The target is a response regulator receiver domain-containing protein from Alkalimonas: MTTARVLLLDDDSYMLNAYQRMLRAAPYPCHFEQSCSQARQFLAEHPTELLLIDYLMPEQNGLDFCKGQSAWAMATRCYLLSGMETTSEMQQAVTQGLIQGILTKPITKAELLAFLHQQLS

The starting design was a 65-residue minibinder: NRRKLTRKEREELFQEMLVLIKIALKRKISKESIEELLKSFFDPDDLSEDEKEVIKEVVDYVNNQ

The two are predicted to dock like this:
């Protein structure tokens, strides 16, 4: 329902399905969104601890999406999921505190669960 | 416990695995590691026999590219 601790945002439905399979037994409530508009609405309405967001999305890239965080229900910690090499823009976003870090795609089930445990325990 | 996959569901799973592999190949993870990589994304102990068959199909597809 509305008790998600983690939101995963990726416009690729196959990618989201893979995350759902990786996390189906995770001990944390996870919410999944394909669209930036739906994710923005969810974040505005539901306190969410952690956002994992794809960098390359056609509507709006993941860094630009995170710039709207002042409108969210709480101070959500944001991590980019990136399949490309880290750019200077991404690194500046980390340095400036817009995002907390960058995770490399593809991410394994073990890596994703370990990351969530580290962030939410 | 899980029901058998429909043809559409098998195709969707194939595409899920292929998306992950395409990203891995762009990052120059070797084709020799593809089966191990898929196992790292999809725990075989949690997969039905239908789902395990799709893994083998993806591995075969990638190795023949």

The site combined a helical surface of the target (Y14, M15, N17, A18, R21, M22) with a neighbouring patch formed by G83 and the stretch from T104 to K109. The binder's first helix ran from target Y14 toward P106 and G83, while its second helix lay against M22, I107 and T108. All structures here were computed, as was every verdict on binding; nothing was measured.

## Candidate 1: E16→D and L37→F

The prediction for E16→D with L37→F was much weaker binding. Binder E16, in the first helix, had rested against target Y14 and N17 and formed a salt bridge with R21. L37, in the second helix, had no consistent contact. The candidate could not be placed reliably on the target, and neither mutation could be singled out.

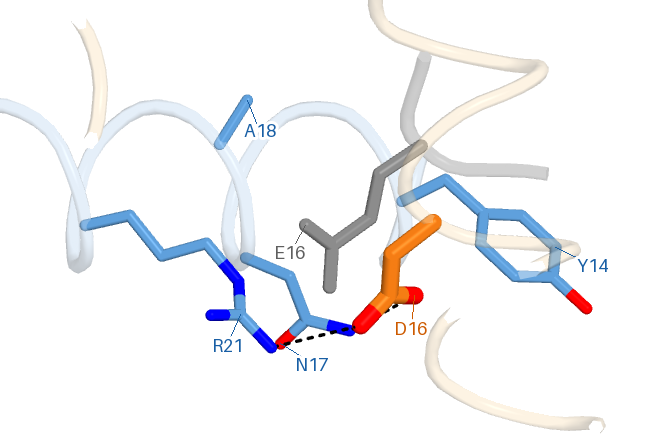
E16→D beside target Y14, N17, A18 and R21, with the old side chain gray, the new one orange and target residues blue. These views use one predicted model apiece and draw its polar contacts as dashes; a bond that most other predictions lack is treated as absent in the text.

## Candidate 2: R27→Q

Judged against the running best, the R27→Q variant's predicted hold was looser. Binder R27 had hydrogen-bonded to the backbone of target G83 and M84 and leaned on G83 and T104. The shorter glutamine kept only the bond to G83, and binder A24 lost touch with target P106. The reduced reach probably left this end of the first helix less well anchored.

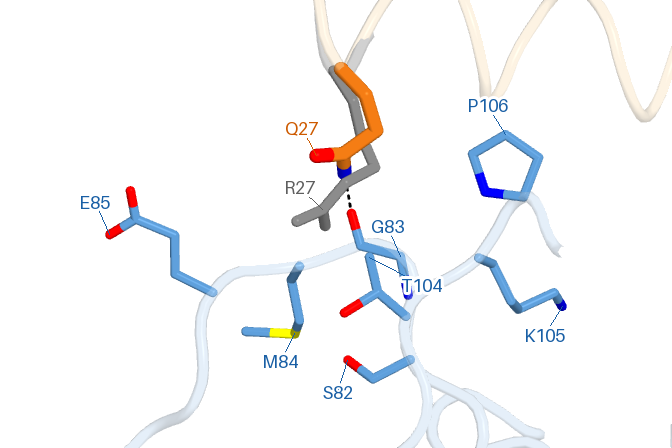
R27→Q near target G83, M84, T104 and P106.

## Candidate 3: L13→M and F41→L

With L13→M and F41→L, the modelled interaction was essentially undisturbed. Methionine lay against target R21 just as leucine had. At binder position 41, leucine stayed on target T108 but gave up M22 and I107, while a backbone hydrogen bond to K109 appeared. Binder E51 also gained a salt bridge with target R24, so gains may have offset losses. Neither mutation was kept.

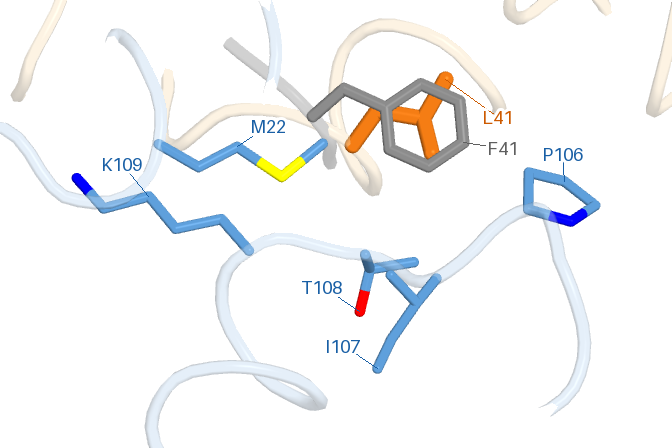
F41→L among target M22, I107, T108 and K109.

## Candidate 4: S40→K and F42→Y

Take S40→K with F42→Y: the pair was predicted to help binding. In the second helix, K40 kept serine's contact with target T108 and added a backbone-to-backbone hydrogen bond with K109, while Y42 lay against R21 as phenylalanine had. Binder E51 paired with target R24, although A24 slipped off target P106 and R27 off T104.

Similar new bonds had brought no net gain in candidate 3, so they may not be the whole explanation. Both mutations entered the running best, with their separate contributions unknown.

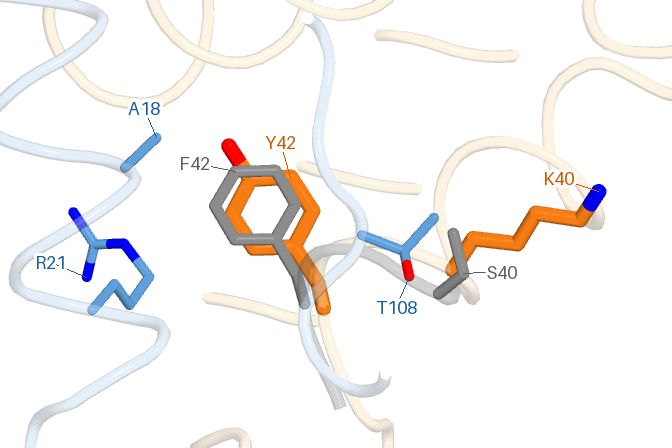
S40→K and F42→Y with target A18, R21 and T108.

## Candidate 5: E16→D and L20→V

Predicted affinity after E16→D and L20→V stood far below that of the running best. Binder E16 had touched target Y14, N17 and A18 while pairing with R21, and L20, a helical turn away, had covered M15 and A18. Both replacements shortened a side chain in the middle of the interface, and no trustworthy binding arrangement emerged. Suspicion fell on E16→D, shared with candidate 1.

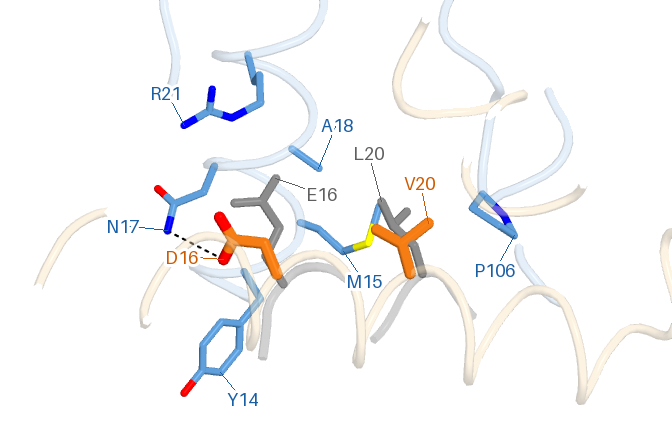
E16→D and L20→V facing target Y14, M15, N17, A18 and R21.

## Candidate 6: E16→D

For E16→D alone, the computed result was much weaker binding, again without a dependable placement. Aspartate carries glutamate's charge but is one methylene shorter and less comfortable in a helix. The likely lesson was that binder position 16 needed enough length to lie along target Y14, N17 and A18 and still reach R21. This mutation could account for candidates 1 and 5 without their other changes.

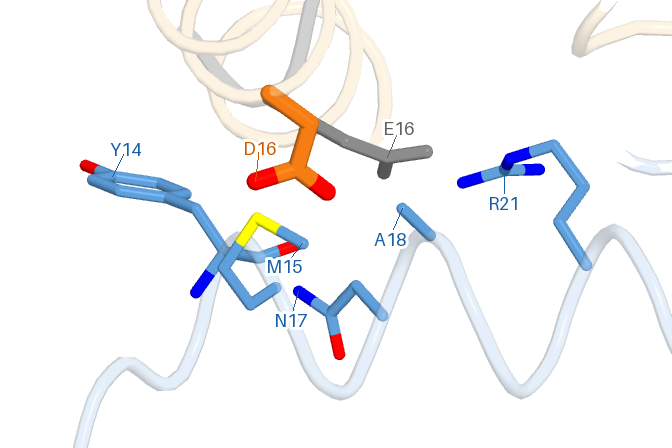
E16→D laid onto the earlier design's pose, beside target Y14, N17, A18 and R21.

## Candidate 7: D46→Y

Compared with the running best, the D46→Y variant's modelled grip was far looser. Binder D46, in the loop after the second helix, had formed salt bridges with target R24 and K109. Tyrosine preserved a backbone hydrogen bond to R24 but, being neutral, neither salt bridge. Binder E16 gained a hydrogen bond to the backbone of target A18, which apparently could not make up for removing an acid from between these basic residues.

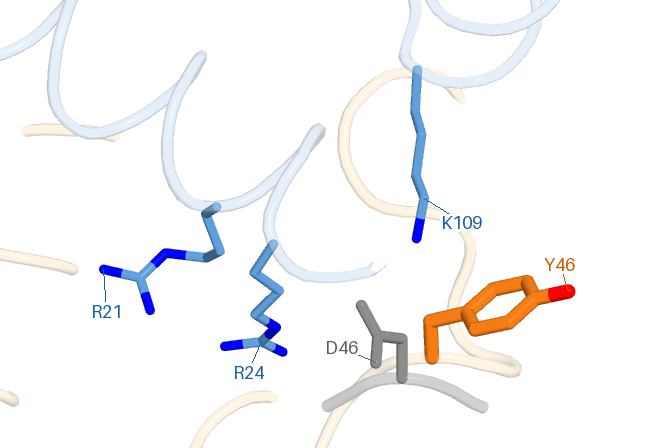
D46→Y near target R21, R24 and K109.

## Candidate 8: I23→E and L47→E

I23→E with L47→E undermined the predicted interaction. E23 still touched target P106, but put a charge where a hydrocarbon had met the proline ring, plausibly at a cost in shedding water. In the loop, L47 had only grazed target R24, and E47 found no lasting partner.

Binder D46 lost its backbone bond to target R24 and its salt bridge with K109, and I29 left P106, though R27 regained T104. Either mutation could have been responsible.

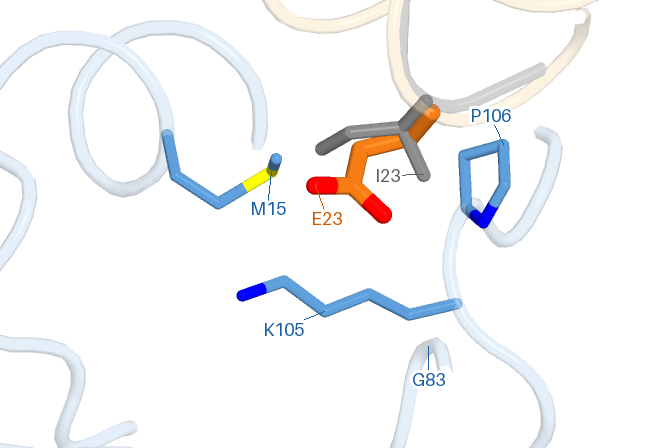
I23→E with target M15, G83, K105 and P106.

## Candidate 9: Q15→N and A24→V

Consider Q15→N with A24→V: together they were predicted to hurt binding badly. Binder N15 stayed against target Y14 and added a hydrogen bond to it, while V24 settled onto P106, which alanine had only brushed. Binder E16 bonded to the backbone of target A18, and I29 lost P106. These contacts did not explain so large a drop, though both new residues favor helices less than those they replaced.

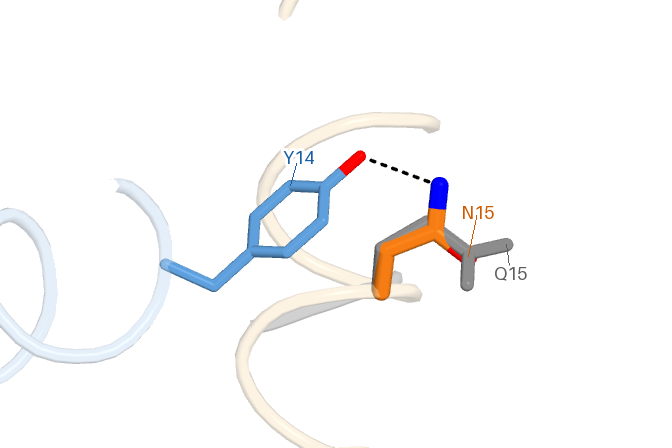
Q15→N next to target Y14.

## Candidate 10: R27→Q and L37→F

Expected affinity after R27→Q and L37→F stood above that of the running best. Binder Q27 kept the hydrogen bond to the backbone of target G83 and now rested on P106. F37 reached P106 too, where leucine had made no regular contact. Binder F41 gained target A18 and a backbone bond to K109, and D43 formed a salt bridge with K109. Meanwhile K40 lost T108 and K109, and I29 left P106.

Aromatic rings sit well against proline, and R27→Q had been unfavorable alone, so F37 was a plausible source of the gain. The background had changed since candidate 2, however, and F37 was not isolated. Both mutations were carried forward.

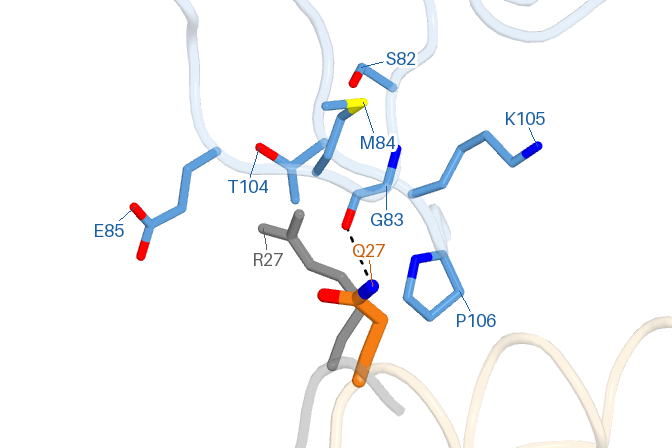
R27→Q beside target G83, T104, K105 and P106.

## Candidate 11: Q15→V and Q27→Y

The calculation for Q15→V with Q27→Y gave much weaker binding. Valine still touched target Y14. Tyrosine lay against G83 but lost glutamine's backbone hydrogen bond there and its contact with P106. Binder D43 also lost its salt bridge with target K109, although K40 regained T108 and E16 bonded to the backbone of A18. A bulky ring may have been a poor replacement for a flexible hydrogen-bond donor, but valine could have shared the blame.

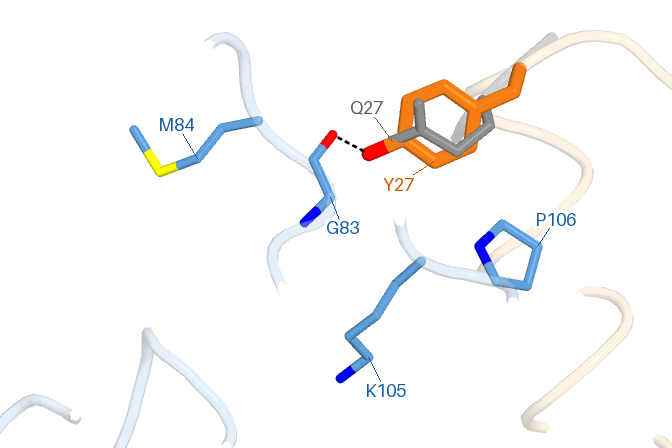
Q27→Y near target G83, M84, K105 and P106.

## Candidate 12: I23→Q

Set against the running best, the I23→Q variant's predicted hold was far looser. Binder I23 had nestled among target M15, K105 and P106. Glutamine kept the first two but lost the proline, and binder D43 came away from target K109. Together with the glutamate in candidate 8, this suggested that the largely nonpolar spot suited a hydrophobic side chain better than a polar one.

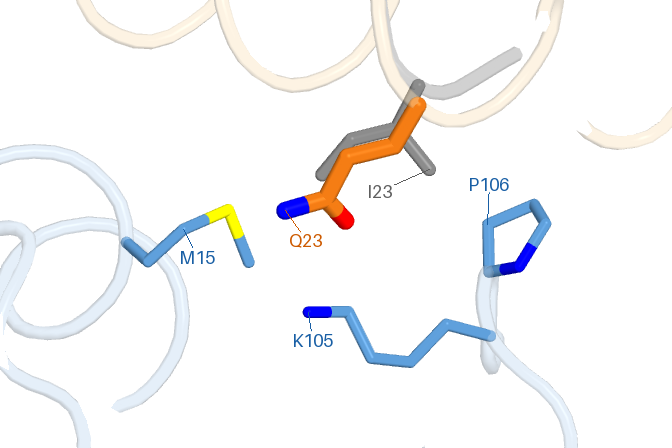
I23→Q among target M15, K105 and P106.

## Candidate 13: E12→Q

E12→Q severely undermined the modelled interaction. Binder position 12, in the first helix, only skimmed target Y14 with either residue. Elsewhere, binder E16 lost target A18 and D46 lost its salt bridge with R24. The local contacts offered no explanation, though removing a negative charge might have lessened attraction to this arginine-bearing surface.

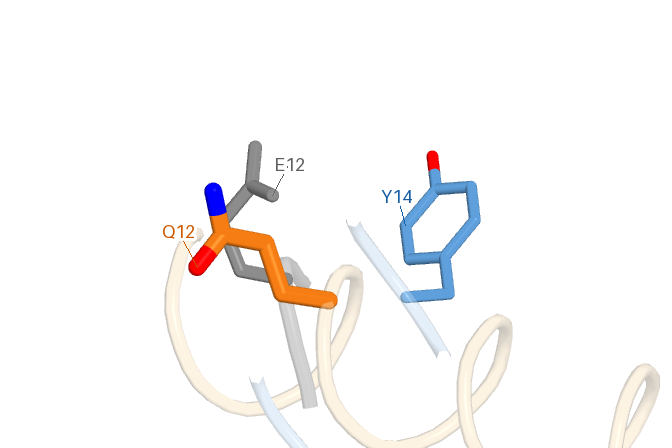
E12→Q beside target Y14.

## Candidate 14: E16→D

Back to E16→D, now on the updated running best: it was predicted to hurt binding greatly. Glutamate had still been lying along target Y14, N17 and A18 and pairing with R21, and with aspartate no convincing complex was obtained. The mutations adopted at binder positions 27 and 37 evidently did not compensate for the shorter side chain.

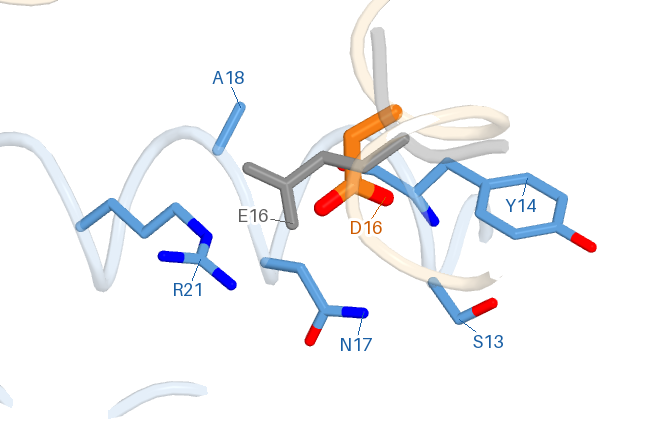
E16→D with target Y14, N17, A18 and R21.

## Candidate 15: I23→Q and P44→A

Computed affinity after I23→Q and P44→A stood below that of the running best. Of isoleucine's target partners, Q23 retained only M15. Binder loop position 44 made no persistent contact as proline or alanine. The D43–K109 and D46–R24 salt bridges disappeared and binder L20 left target A18, while F41 gained P106 and E16 bonded to the backbone of A18. The drop was smaller than with I23→Q alone, but the contacts did not show why.

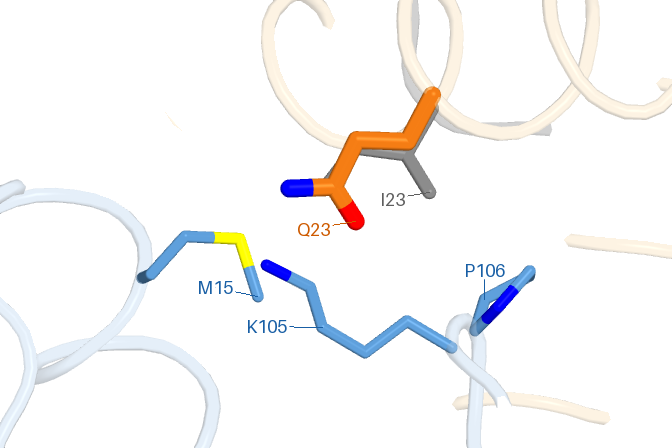
I23→Q facing target M15, K105 and P106.

## Candidate 16: D43→G

The prediction for D43→G was tighter binding. Binder D43, in the loop after the second helix, had lain against target K109 and formed a salt bridge with it, whereas glycine hardly reached it. The contacts therefore did not explain the gain. Glycine may have let the loop adopt a more relaxed shape, and an exposed salt bridge is often worth little, perhaps especially with D46 nearby to serve the same lysine. D43→G joined the running best.

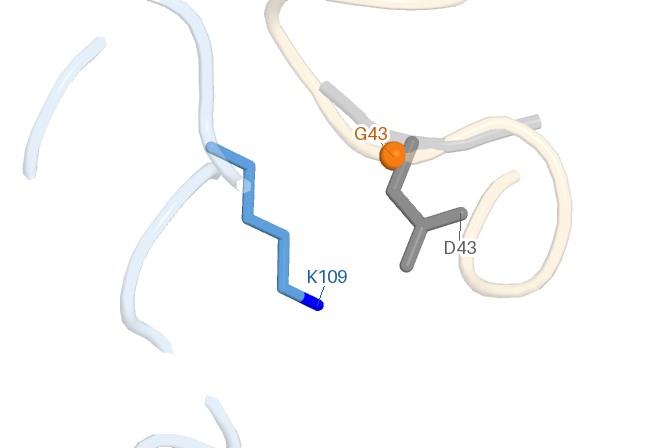
D43→G next to target K109.

## Candidate 17: F37→K

Relative to the running best, the F37→K variant's predicted hold was looser. Binder F37 had rested on target P106, but lysine made no stable contact. The surroundings shifted as well: binder F41 traded target A18 and Y19 for P106 and T108, Y42 picked up A18, and I23 lost M15. This suggested that the aromatic ring both covered the proline and helped seat its neighbours, so F37 stayed.

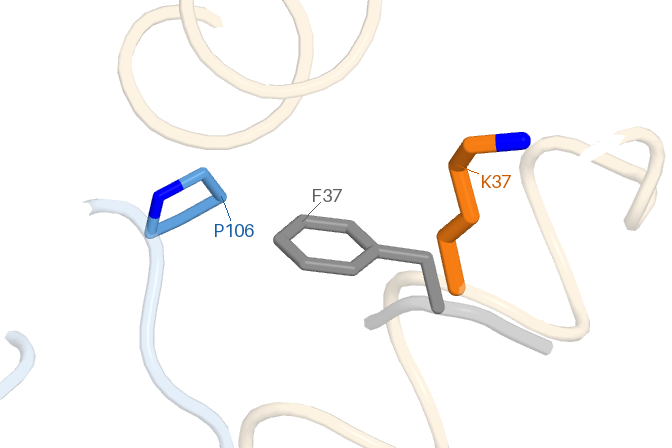
F37→K near target P106.

## The overall best and what the target wants

Candidate 16 was the overall best, carrying R27→Q, L37→F, S40→K, F42→Y and D43→G. It was predicted to bind far better than the start, with a confidently modelled interface.

Its sequence was: NRRKLTRKEREELFQEMLVLIKIALKQKISKESIEEFLKKFYGPDDLSEDEKEVIKEVVDYVNNQ

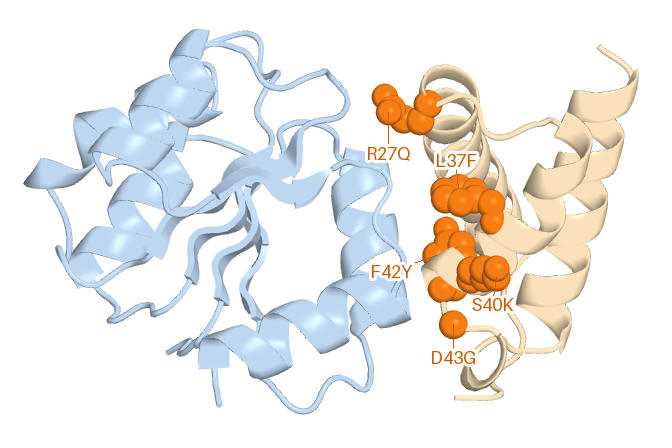
The whole final complex, with the target pale blue, the binder pale orange and side chains that differ from the start as orange spheres.

The predictions favored a hydrophobic centre. Binder V19, L20 and I23 covered the target surface from Y14 and M15 to P106, with isoleucine preferred over polar residues at 23 and phenylalanine over lysine at 37. Binder F41 lay against target A18, Y19, M22 and I107, although leucine was tolerated there alongside L13→M. At the edges, Q27 donated a hydrogen bond to the backbone of target G83, a choice favored only in company with F37, while K40 and Y42, adopted as a pair, met T108 and R21.

Around that centre, the predictions favored well-placed acids. Binder position 16 needed full-length glutamate to pair with target R21, D46 served R24 and K109, and E51 met R21 and R24. Glutamate was also preferred to glutamine at 12, despite minimal contact. Not every acid helped, since glycine did better at 43.

The changes to avoid, by these predictions, were shortening E16, replacing the acids at 12 or 46 with neutral residues, and putting polar or charged side chains at 23 or 37. Replacing Q15 also fared badly, though only in paired mutations that left its own role uncertain.